The target is a biotin attachment protein from Alphaproteobacteria, possibly just one domain of it. The site combines short strands with loops, and offers hydrophobic side chains among many acidic ones. The binder is a nanobody, numbered sequentially along its chain rather than by an antibody scheme.

Target sequence: MADSVPLVVPDGLWEEDDAEAVVSAWLYEEGDCVTEGRVICELMVEKVSFDIEAPASGILKIVAKKEVSVSRGDLLAQIEA

Starting nanobody: QVQLQESGGGLVQAGGSLRLSCAASGSISKSALMGWYRQAPGKQRELVAAISSRGSPFYANSVKGRFTISRDNAANTVYLQMNSLKPEDTAVYYCNVVHPLRGYRPEQYWGQGTQVTVSS

Backbone model:
Amino acid sequence: MADSVPLVVPDGLWEEDDAEAVVSAWLYEEGDCVTEGRVICELMVEKVSFDIEAPASGILKIVAKKEVSVSRGDLLAQIEA
Amino acid sequence: QVQLQESGGGLVQAGGSLRLSCAASGSISKSALMGWYRQAPGKQRELVAAISSRGSPFYANSVKGRFTISRDNAANTVYLQMNSLKPEDTAVYYCNVVHPLRGYRPEQYWGQGTQVTVSS
Repeated sequence: MADSVPLVVPDGLWEEDDAEAVVSAWLYEEGDCVTEGRVICELMVEKVSFDIEAPASGILKIVAKKEVSVSRGDLLAQIEA
Repeated sequence: QVQLQESGGGLVQAGGSLRLSCAASGSISKSALMGWYRQAPGKQRELVAAISSRGSPFYANSVKGRFTISRDNAANTVYLQMNSLKPEDTAVYYCNVVHPLRGYRPEQYWGQGTQVTVSS
């Protein structure tokens, strides 16, 4: 088992392969403890907002900062147990 | 299922270089994130570098400027060029593939690991 769980941009949020999202918000800070299932990040695609939940409980290590463009599968953060 | 085969580890003197390779086979997502983790004795496994399917890299602060990650999507292979190696880079290096899923819990696959030892 890995000691950390990656948060990646989920598949299936939007249909267009070429579309990119922007990280519109992080609701927690680097190093904060987050709880599995809580919304921790918001993505914006066009004018549609998507809430992103923590995939596990642990310490948040942000990789994609606010206002960065991301595509499906891109690394958003690591959650370290 | 995804199978990962690592190569390129070994013993090198401080200041030297090594290049790791990892070939992925099986059902590989077009959006897969590929990367390298390492684990030194008595420490937790840590992310070293990752690279998206579109070629966007991430590096841990401890390796920025010294390590370069790259991938060949046609061969489903990820590489880690390690330059200016230090004794503190000594660890087992693991190849990692992450498939994004429709939920927020990604599916991860791991290689067996390859030992890198940097002597002073």

Every structure here is computed, and every effect on binding is a judgment drawn from a model's assessment of the interface, not a measurement.

The nanobody's CDR3 loop lies along target Pro6 to Gly12, while CDR1 and CDR2 meet the stretch from target Ser71 to Leu75. All mutations are in the nanobody. Each mutant is built on and compared with the reference, the best design so far, which is initially the starting nanobody.

What does Leu101His+Arg102Asn do in CDR3?

Prediction: The mutant ranks about level with the reference and is not kept. His101 preserves the hydrogen bond to target Asp11, which joins backbone to backbone and so needs no particular side chain. Asn102 only grazes target Gly12, where arginine rested, at little apparent cost.

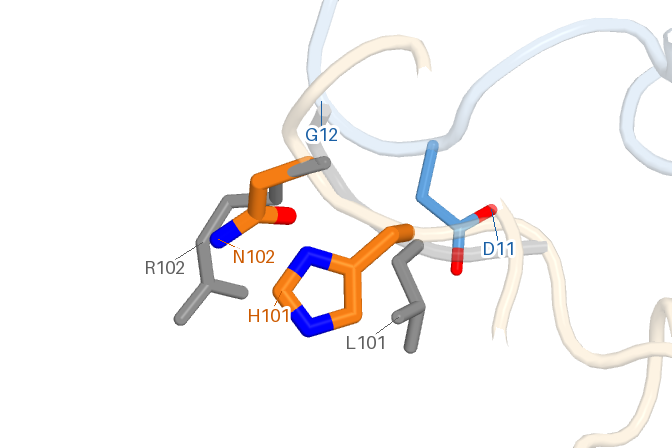
Leu101His+Arg102Asn near target Asp11 and Gly12, with old side chains gray, new ones orange and target residues blue. In every panel, a dashed line is a polar contact in that particular model; the text counts only contacts that most of the models share.

How does Leu33Ser+Leu101Ile fare?

Prediction: It ranks far lower, and the model cannot place it confidently. In the reference, CDR1's Leu33 lies against target Leu75. Small, polar serine is a poor substitute in such a hydrophobic pairing, though Ile101 may contribute to the loss.

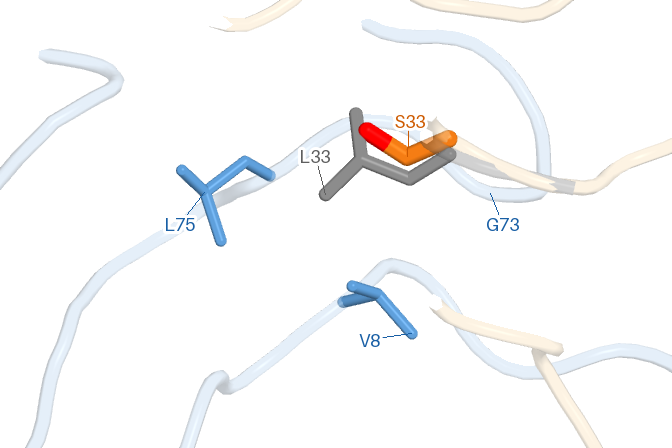
Leu33Ser with target Val8, Gly73 and Leu75.

What follows from Ser31Gly+Pro100Ser?

Prediction: The pair is predicted to diminish binding. Gly31 in CDR1 hardly reaches target Arg72, which serine leaned on. Ser100 gives up proline's fit against target Pro10 and Gly73, and takes over the backbone bond to target Asp11 from Leu101. Both mutations add flexibility, which may loosen the loops.

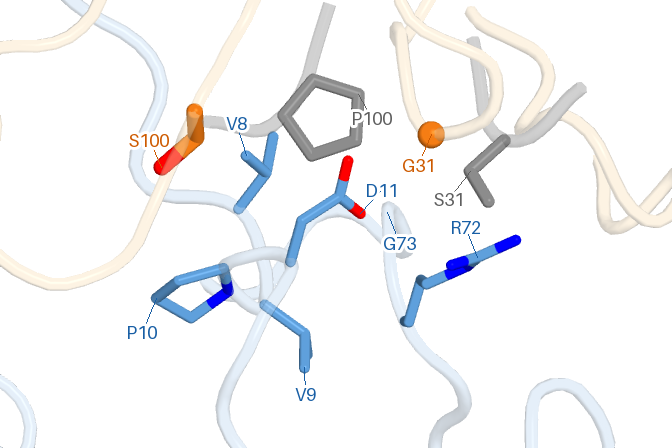
Ser31Gly+Pro100Ser near target Pro10, Asp11, Arg72 and Gly73.

And Arg54Leu+Arg102Asn?

Prediction: This mutant is expected to bind worse. Arg54 in CDR2 forms a salt bridge with target Glu20 and a hydrogen bond with target Ser71, and leucine can make neither. Asn102 again has little contact, but it already appeared in a neutral mutant, so Leu54 is the likelier cause.

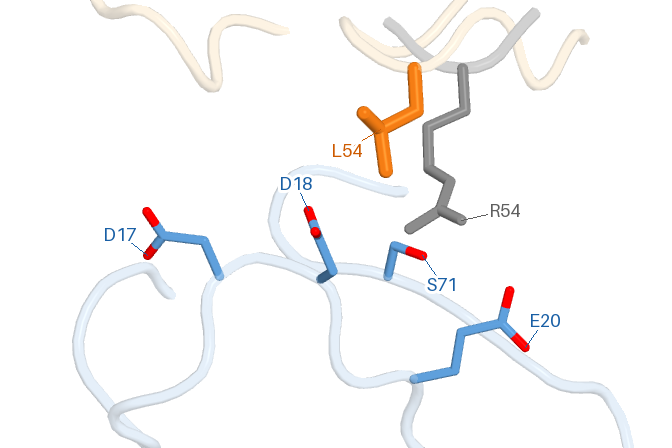
Arg54Leu with target Asp17, Asp18, Glu20 and Ser71.

Where does Ser31Pro+Leu101His rank?

Prediction: Lower than the reference. Pro31 loses serine's contact with target Arg72, and His101 this time lacks the backbone bond to target Asp11. Since histidine kept that bond earlier, proline's constraint on CDR1 may be disturbing the neighboring loop.

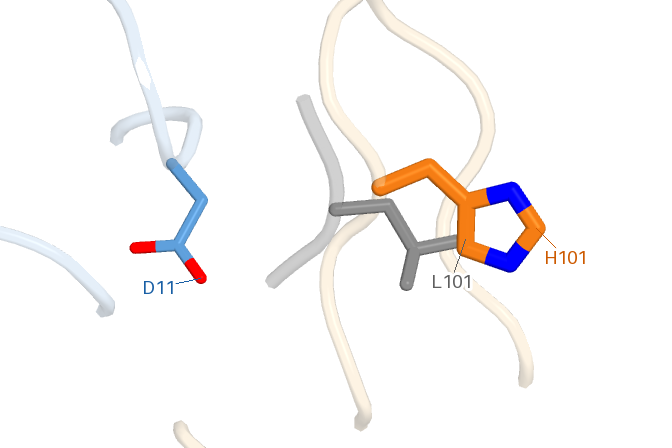
Leu101His beside target Asp11.

What happens with Ser52Arg+Leu101Ile?

Prediction: Binding is predicted to diminish. Where CDR2's serine only brushed target Asp74, Arg52 makes a salt bridge with it and a hydrogen bond to target Ser71. Ile101 keeps the backbone bond. Yet the binder's Phe58 leaves target Leu75, so the polar gains may cost hydrophobic contact. Because Ile101 still allows a pose here, Ser33 looks more responsible for the earlier large drop.

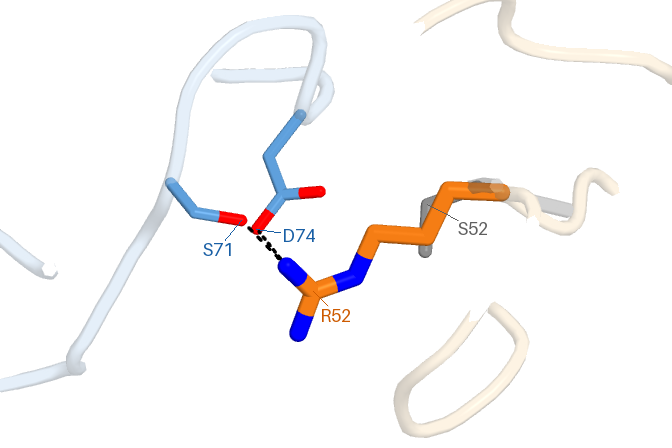
Ser52Arg with target Ser71 and Asp74.

What about Arg54Ile+Gly103Ser?

Prediction: The mutant ranks lower. Like leucine, Ile54 gives up the bonds to target Glu20 and Ser71, which suggests that a hydrophobic side chain suits this polar patch poorly. Position 103 in CDR3 stays at the fringe of target Pro10, though losing glycine could also strain the loop.

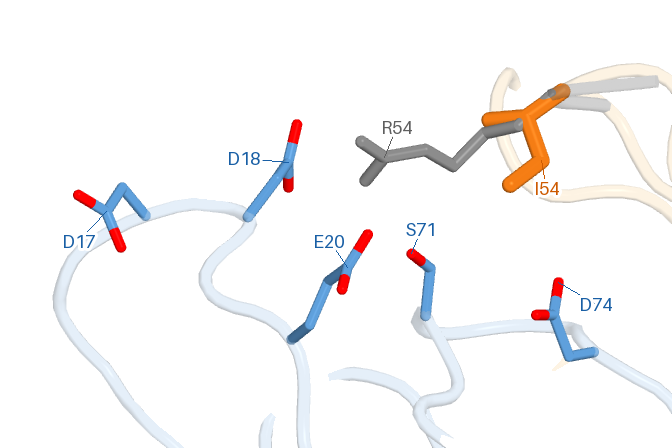
Arg54Ile near target Glu20, Ser71 and Asp74.

How does CDR3 respond to Pro100Thr+Gly103Arg?

Prediction: It is predicted to bind far worse, with no reliable arrangement of the complex. Threonine replaces the ring that sat against target Pro10 and Gly73, while bulky arginine replaces a glycine close to target Pro10. Either could distort the loop.

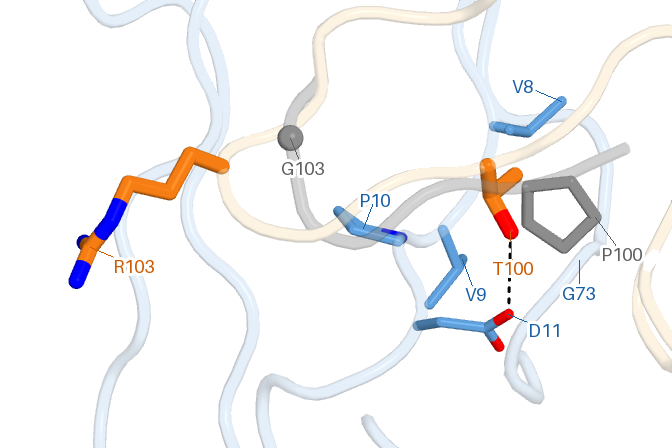
Pro100Thr+Gly103Arg near target Pro10, Asp11 and Gly73.

What is the effect of Arg54Thr+Pro106Phe?

Prediction: The rank is essentially unchanged, and the reference stays. Thr54 also loses the bonds to target Glu20 and Ser71, while Phe106 in CDR3 covers target Val5 as well as Pro6. That extra surface may compensate, or small, polar threonine may suit position 54 better than leucine or isoleucine.

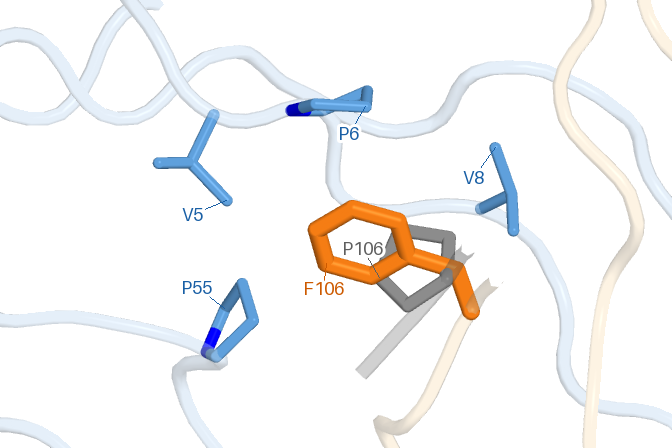
Pro106Phe with target Val5, Pro6, Val8 and Pro55.

Where does Phe58Leu+Arg102Lys land?

Prediction: It ranks lower. Phe58 in CDR2 spans target Val63 and Leu75, whereas the smaller leucine reaches only Val63. Framework Leu47 also slips off target Gln78. Lys102 preserves both the charge and the contact with target Gly12, so the missing aromatic ring is the more plausible cause.

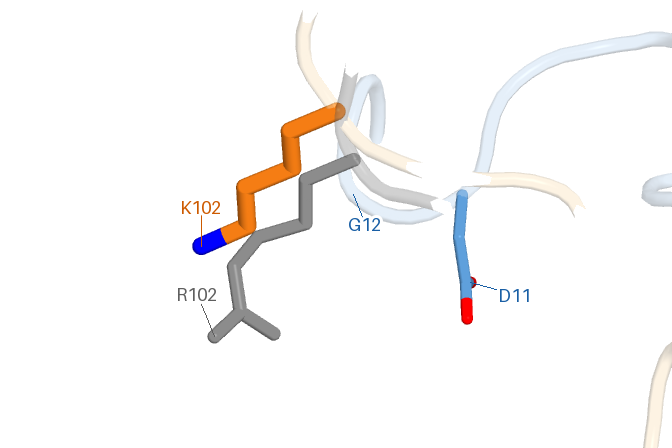
Arg102Lys beside target Asp11 and Gly12.

What does Leu33Tyr+Phe58Ser do?

Prediction: The pair is predicted to diminish binding sharply, and no dependable pose emerges. Both original residues touch target Leu75. Tyrosine may be too large for leucine's place, while serine cannot supply phenylalanine's hydrophobic surface. Their effects cannot be separated here.

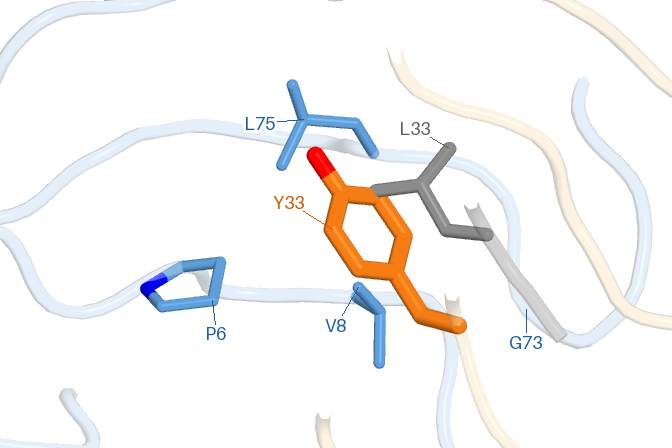
Leu33Tyr with target Pro6, Val8, Gly73 and Leu75.

And Pro100Tyr+Leu101Gly?

Prediction: This mutant ranks far lower, with its placement uncertain. The reference uses these positions to meet target Pro10 and Gly73 and to bond with the Asp11 backbone. A large ring followed by flexible glycine probably cannot hold the same shape.

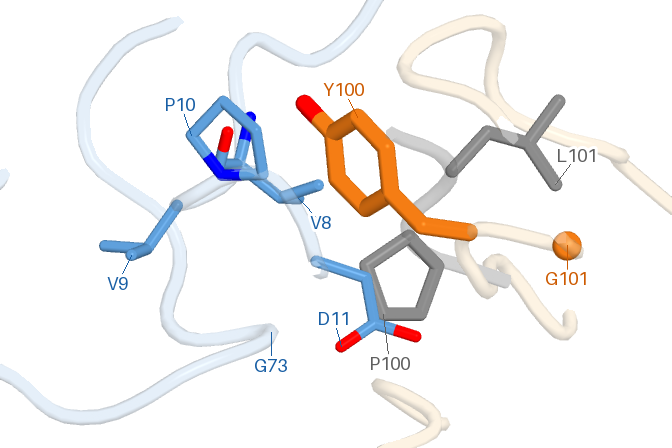
Pro100Tyr+Leu101Gly, laid onto the reference's pose, near target Pro10, Asp11 and Gly73.

How does Val98Ala+Arg102Val compare?

Prediction: It is expected to bind worse. Val98 in CDR3 nestles against target Pro6 and Val8, and alanine is too short to do the same. Val102 leaves target Gly12, and Leu101 loses its backbone bond to target Asp11. Poorer hydrophobic filling and a shifted loop may both contribute.

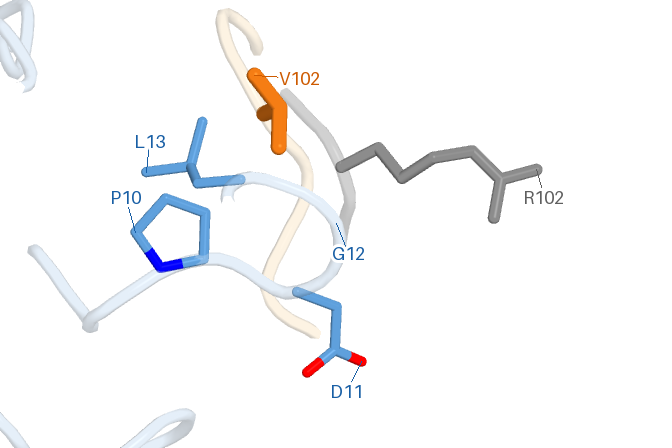
Arg102Val near target Pro10, Asp11, Gly12 and Leu13.

What comes of Leu33Gly+Leu101His?

Prediction: The mutant ranks far lower and finds no convincing pose. Glycine removes the side chain that met target Leu75. His101 has been tolerated before, so the evidence points to position 33, where every replacement has accompanied a large drop.

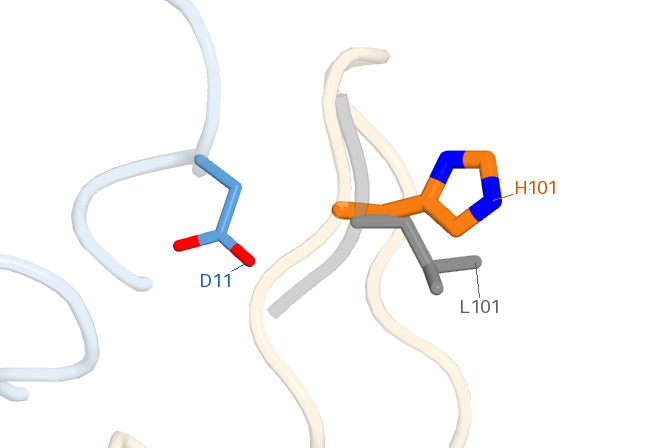
Leu101His next to target Asp11.

What does Ser56Arg+Arg102Pro bring?

Prediction: It is predicted to bind far better and becomes the reference. Ser56 in CDR2 had no stable contact, but arginine is long enough to hydrogen-bond with the backbone of target Ser69. Pro102 only skims target Pro10 and Asp11, yet may stiffen CDR3 in a useful shape. The binder's Lys30 and Arg54 gain salt bridges to target Asp17 and Asp18 respectively, and Pro106 reaches target Val8, although Phe58 loses target Leu75. This mutant alone cannot divide the credit.

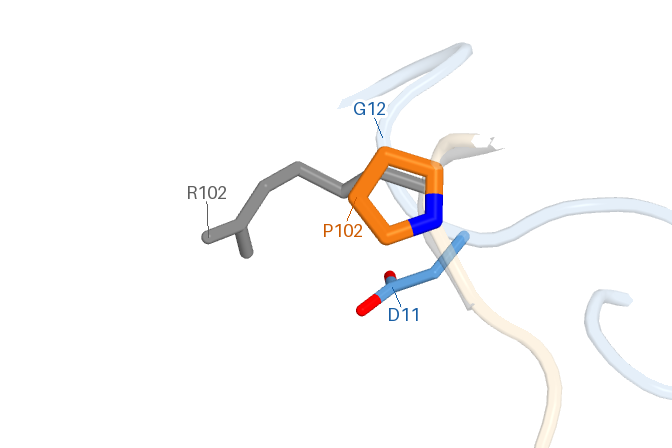
Arg102Pro beside target Asp11 and Gly12.

On this reference, what does Ser31Asp+Tyr104Phe do?

Prediction: The pair is predicted to boost binding, and is carried forward as the new reference. Asp31 keeps the contact with target Arg72 and adds a salt bridge. Phe104 in CDR3 loses tyrosine's hydrogen bond to the target Asp51 backbone and its contact with Pro55, but stays against target Pro10, Ile52 and Glu53. The new charge pair plausibly drives the gain, even though the binder's Lys30 now sits near the like-charged Arg72 and Arg54 loses target Glu20.

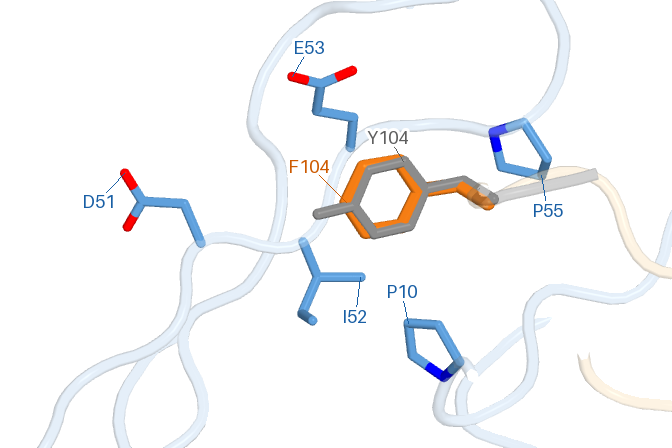
Tyr104Phe with target Pro10, Asp51, Ile52, Glu53 and Pro55.

How does Arg56Ile+Gln108Tyr fare?

Prediction: It ranks far lower. Isoleucine cannot make the hydrogen bond to the target Ser69 backbone and has no lasting contact. Tyr108 in CDR3 touches target Pro6 as glutamine did, but the binder's Pro106 loses that contact. The result fits an important role for Arg56, without clearing Tyr108.

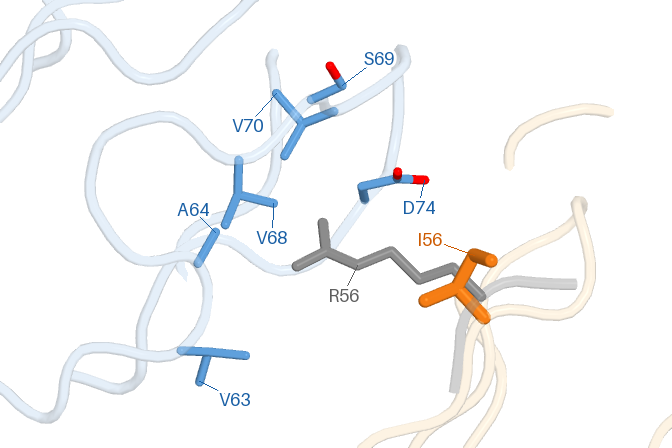
Arg56Ile near target Val63, Ser69, Val70 and Asp74.

What about Arg56His+Phe104Trp?

Prediction: This mutant is predicted to bind worse. The shorter His56 bonds with target Asp74 instead of the Ser69 backbone. Trp104 gains a hydrogen bond to target Glu53 but leaves Pro10 and Ile52. The new polar contacts apparently do not repay what is lost.

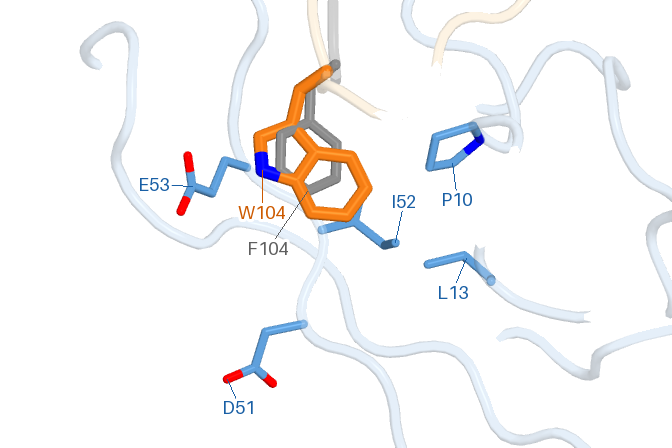
Phe104Trp near target Pro10, Ile52 and Glu53.

What is the effect of Pro102Arg+Pro106Phe?

Prediction: It ranks lower. The restored Arg102 touches target Asp11 and Gly12 more than proline does, and Phe106 trades target Val8 for Val5. The binder's Arg105 loses its hydrogen bond to the target Pro55 backbone. Phe106 appeared earlier in a neutral mutant, so Pro102 may help by shaping the loop, although the background now differs.

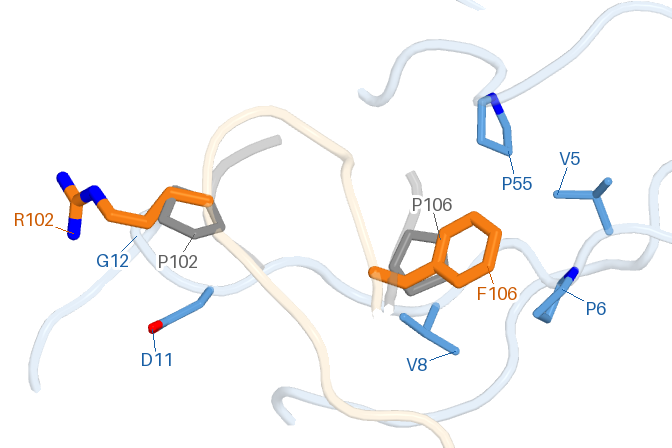
Pro102Arg+Pro106Phe near target Val5, Pro6, Val8, Asp11 and Gly12.

The best design overall carries Ser31Asp+Ser56Arg+Arg102Pro+Tyr104Phe. It ranks far higher than the start, and its interface is modelled with confidence.

Final nanobody: QVQLQESGGGLVQAGGSLRLSCAASGSISKDALMGWYRQAPGKQRELVAAISSRGRPFYANSVKGRFTISRDNAANTVYLQMNSLKPEDTAVYYCNVVHPLPGFRPEQYWGQGTQVTVSS

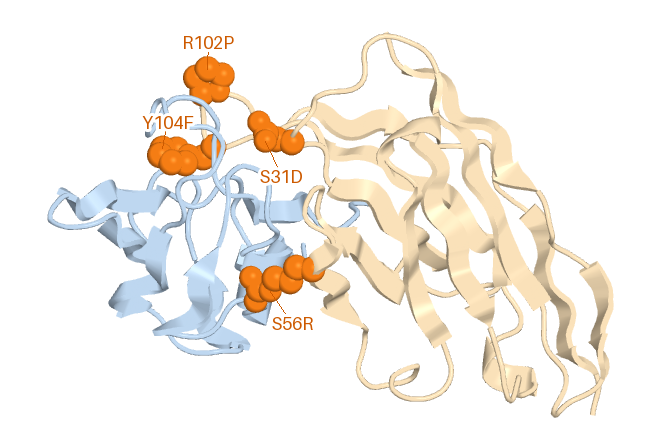
The whole final complex, with the target pale blue, the binder pale orange and side chains that differ from the start as orange spheres.

So what does this target want from a binder? The predictions favor well-fitted hydrophobic side chains: Leu33 against target Leu75, Phe58 over target Val63 and Leu75, Val98 and Pro106 on target Pro6 and Val8, and Phe104 against target Pro10 and Ile52. They also favor a firmly shaped CDR3, with Pro100 against target Pro10 and Gly73, probably proline at 102, and the backbone at 101 bonded to target Asp11.

Around these contacts, the predictions favor specific polar partners: Arg56 reaching the target Ser69 backbone, an acidic residue at 31 facing target Arg72, and Arg54 near target Ser71 and the acidic loop at Asp17. Since mutations came in pairs, each assignment is an inference. They argue against replacing Leu33 or Pro100, shrinking Phe58 or Val98, placing leucine or isoleucine at 54 or isoleucine at 56, and buying new polar bonds at the expense of hydrophobic fit.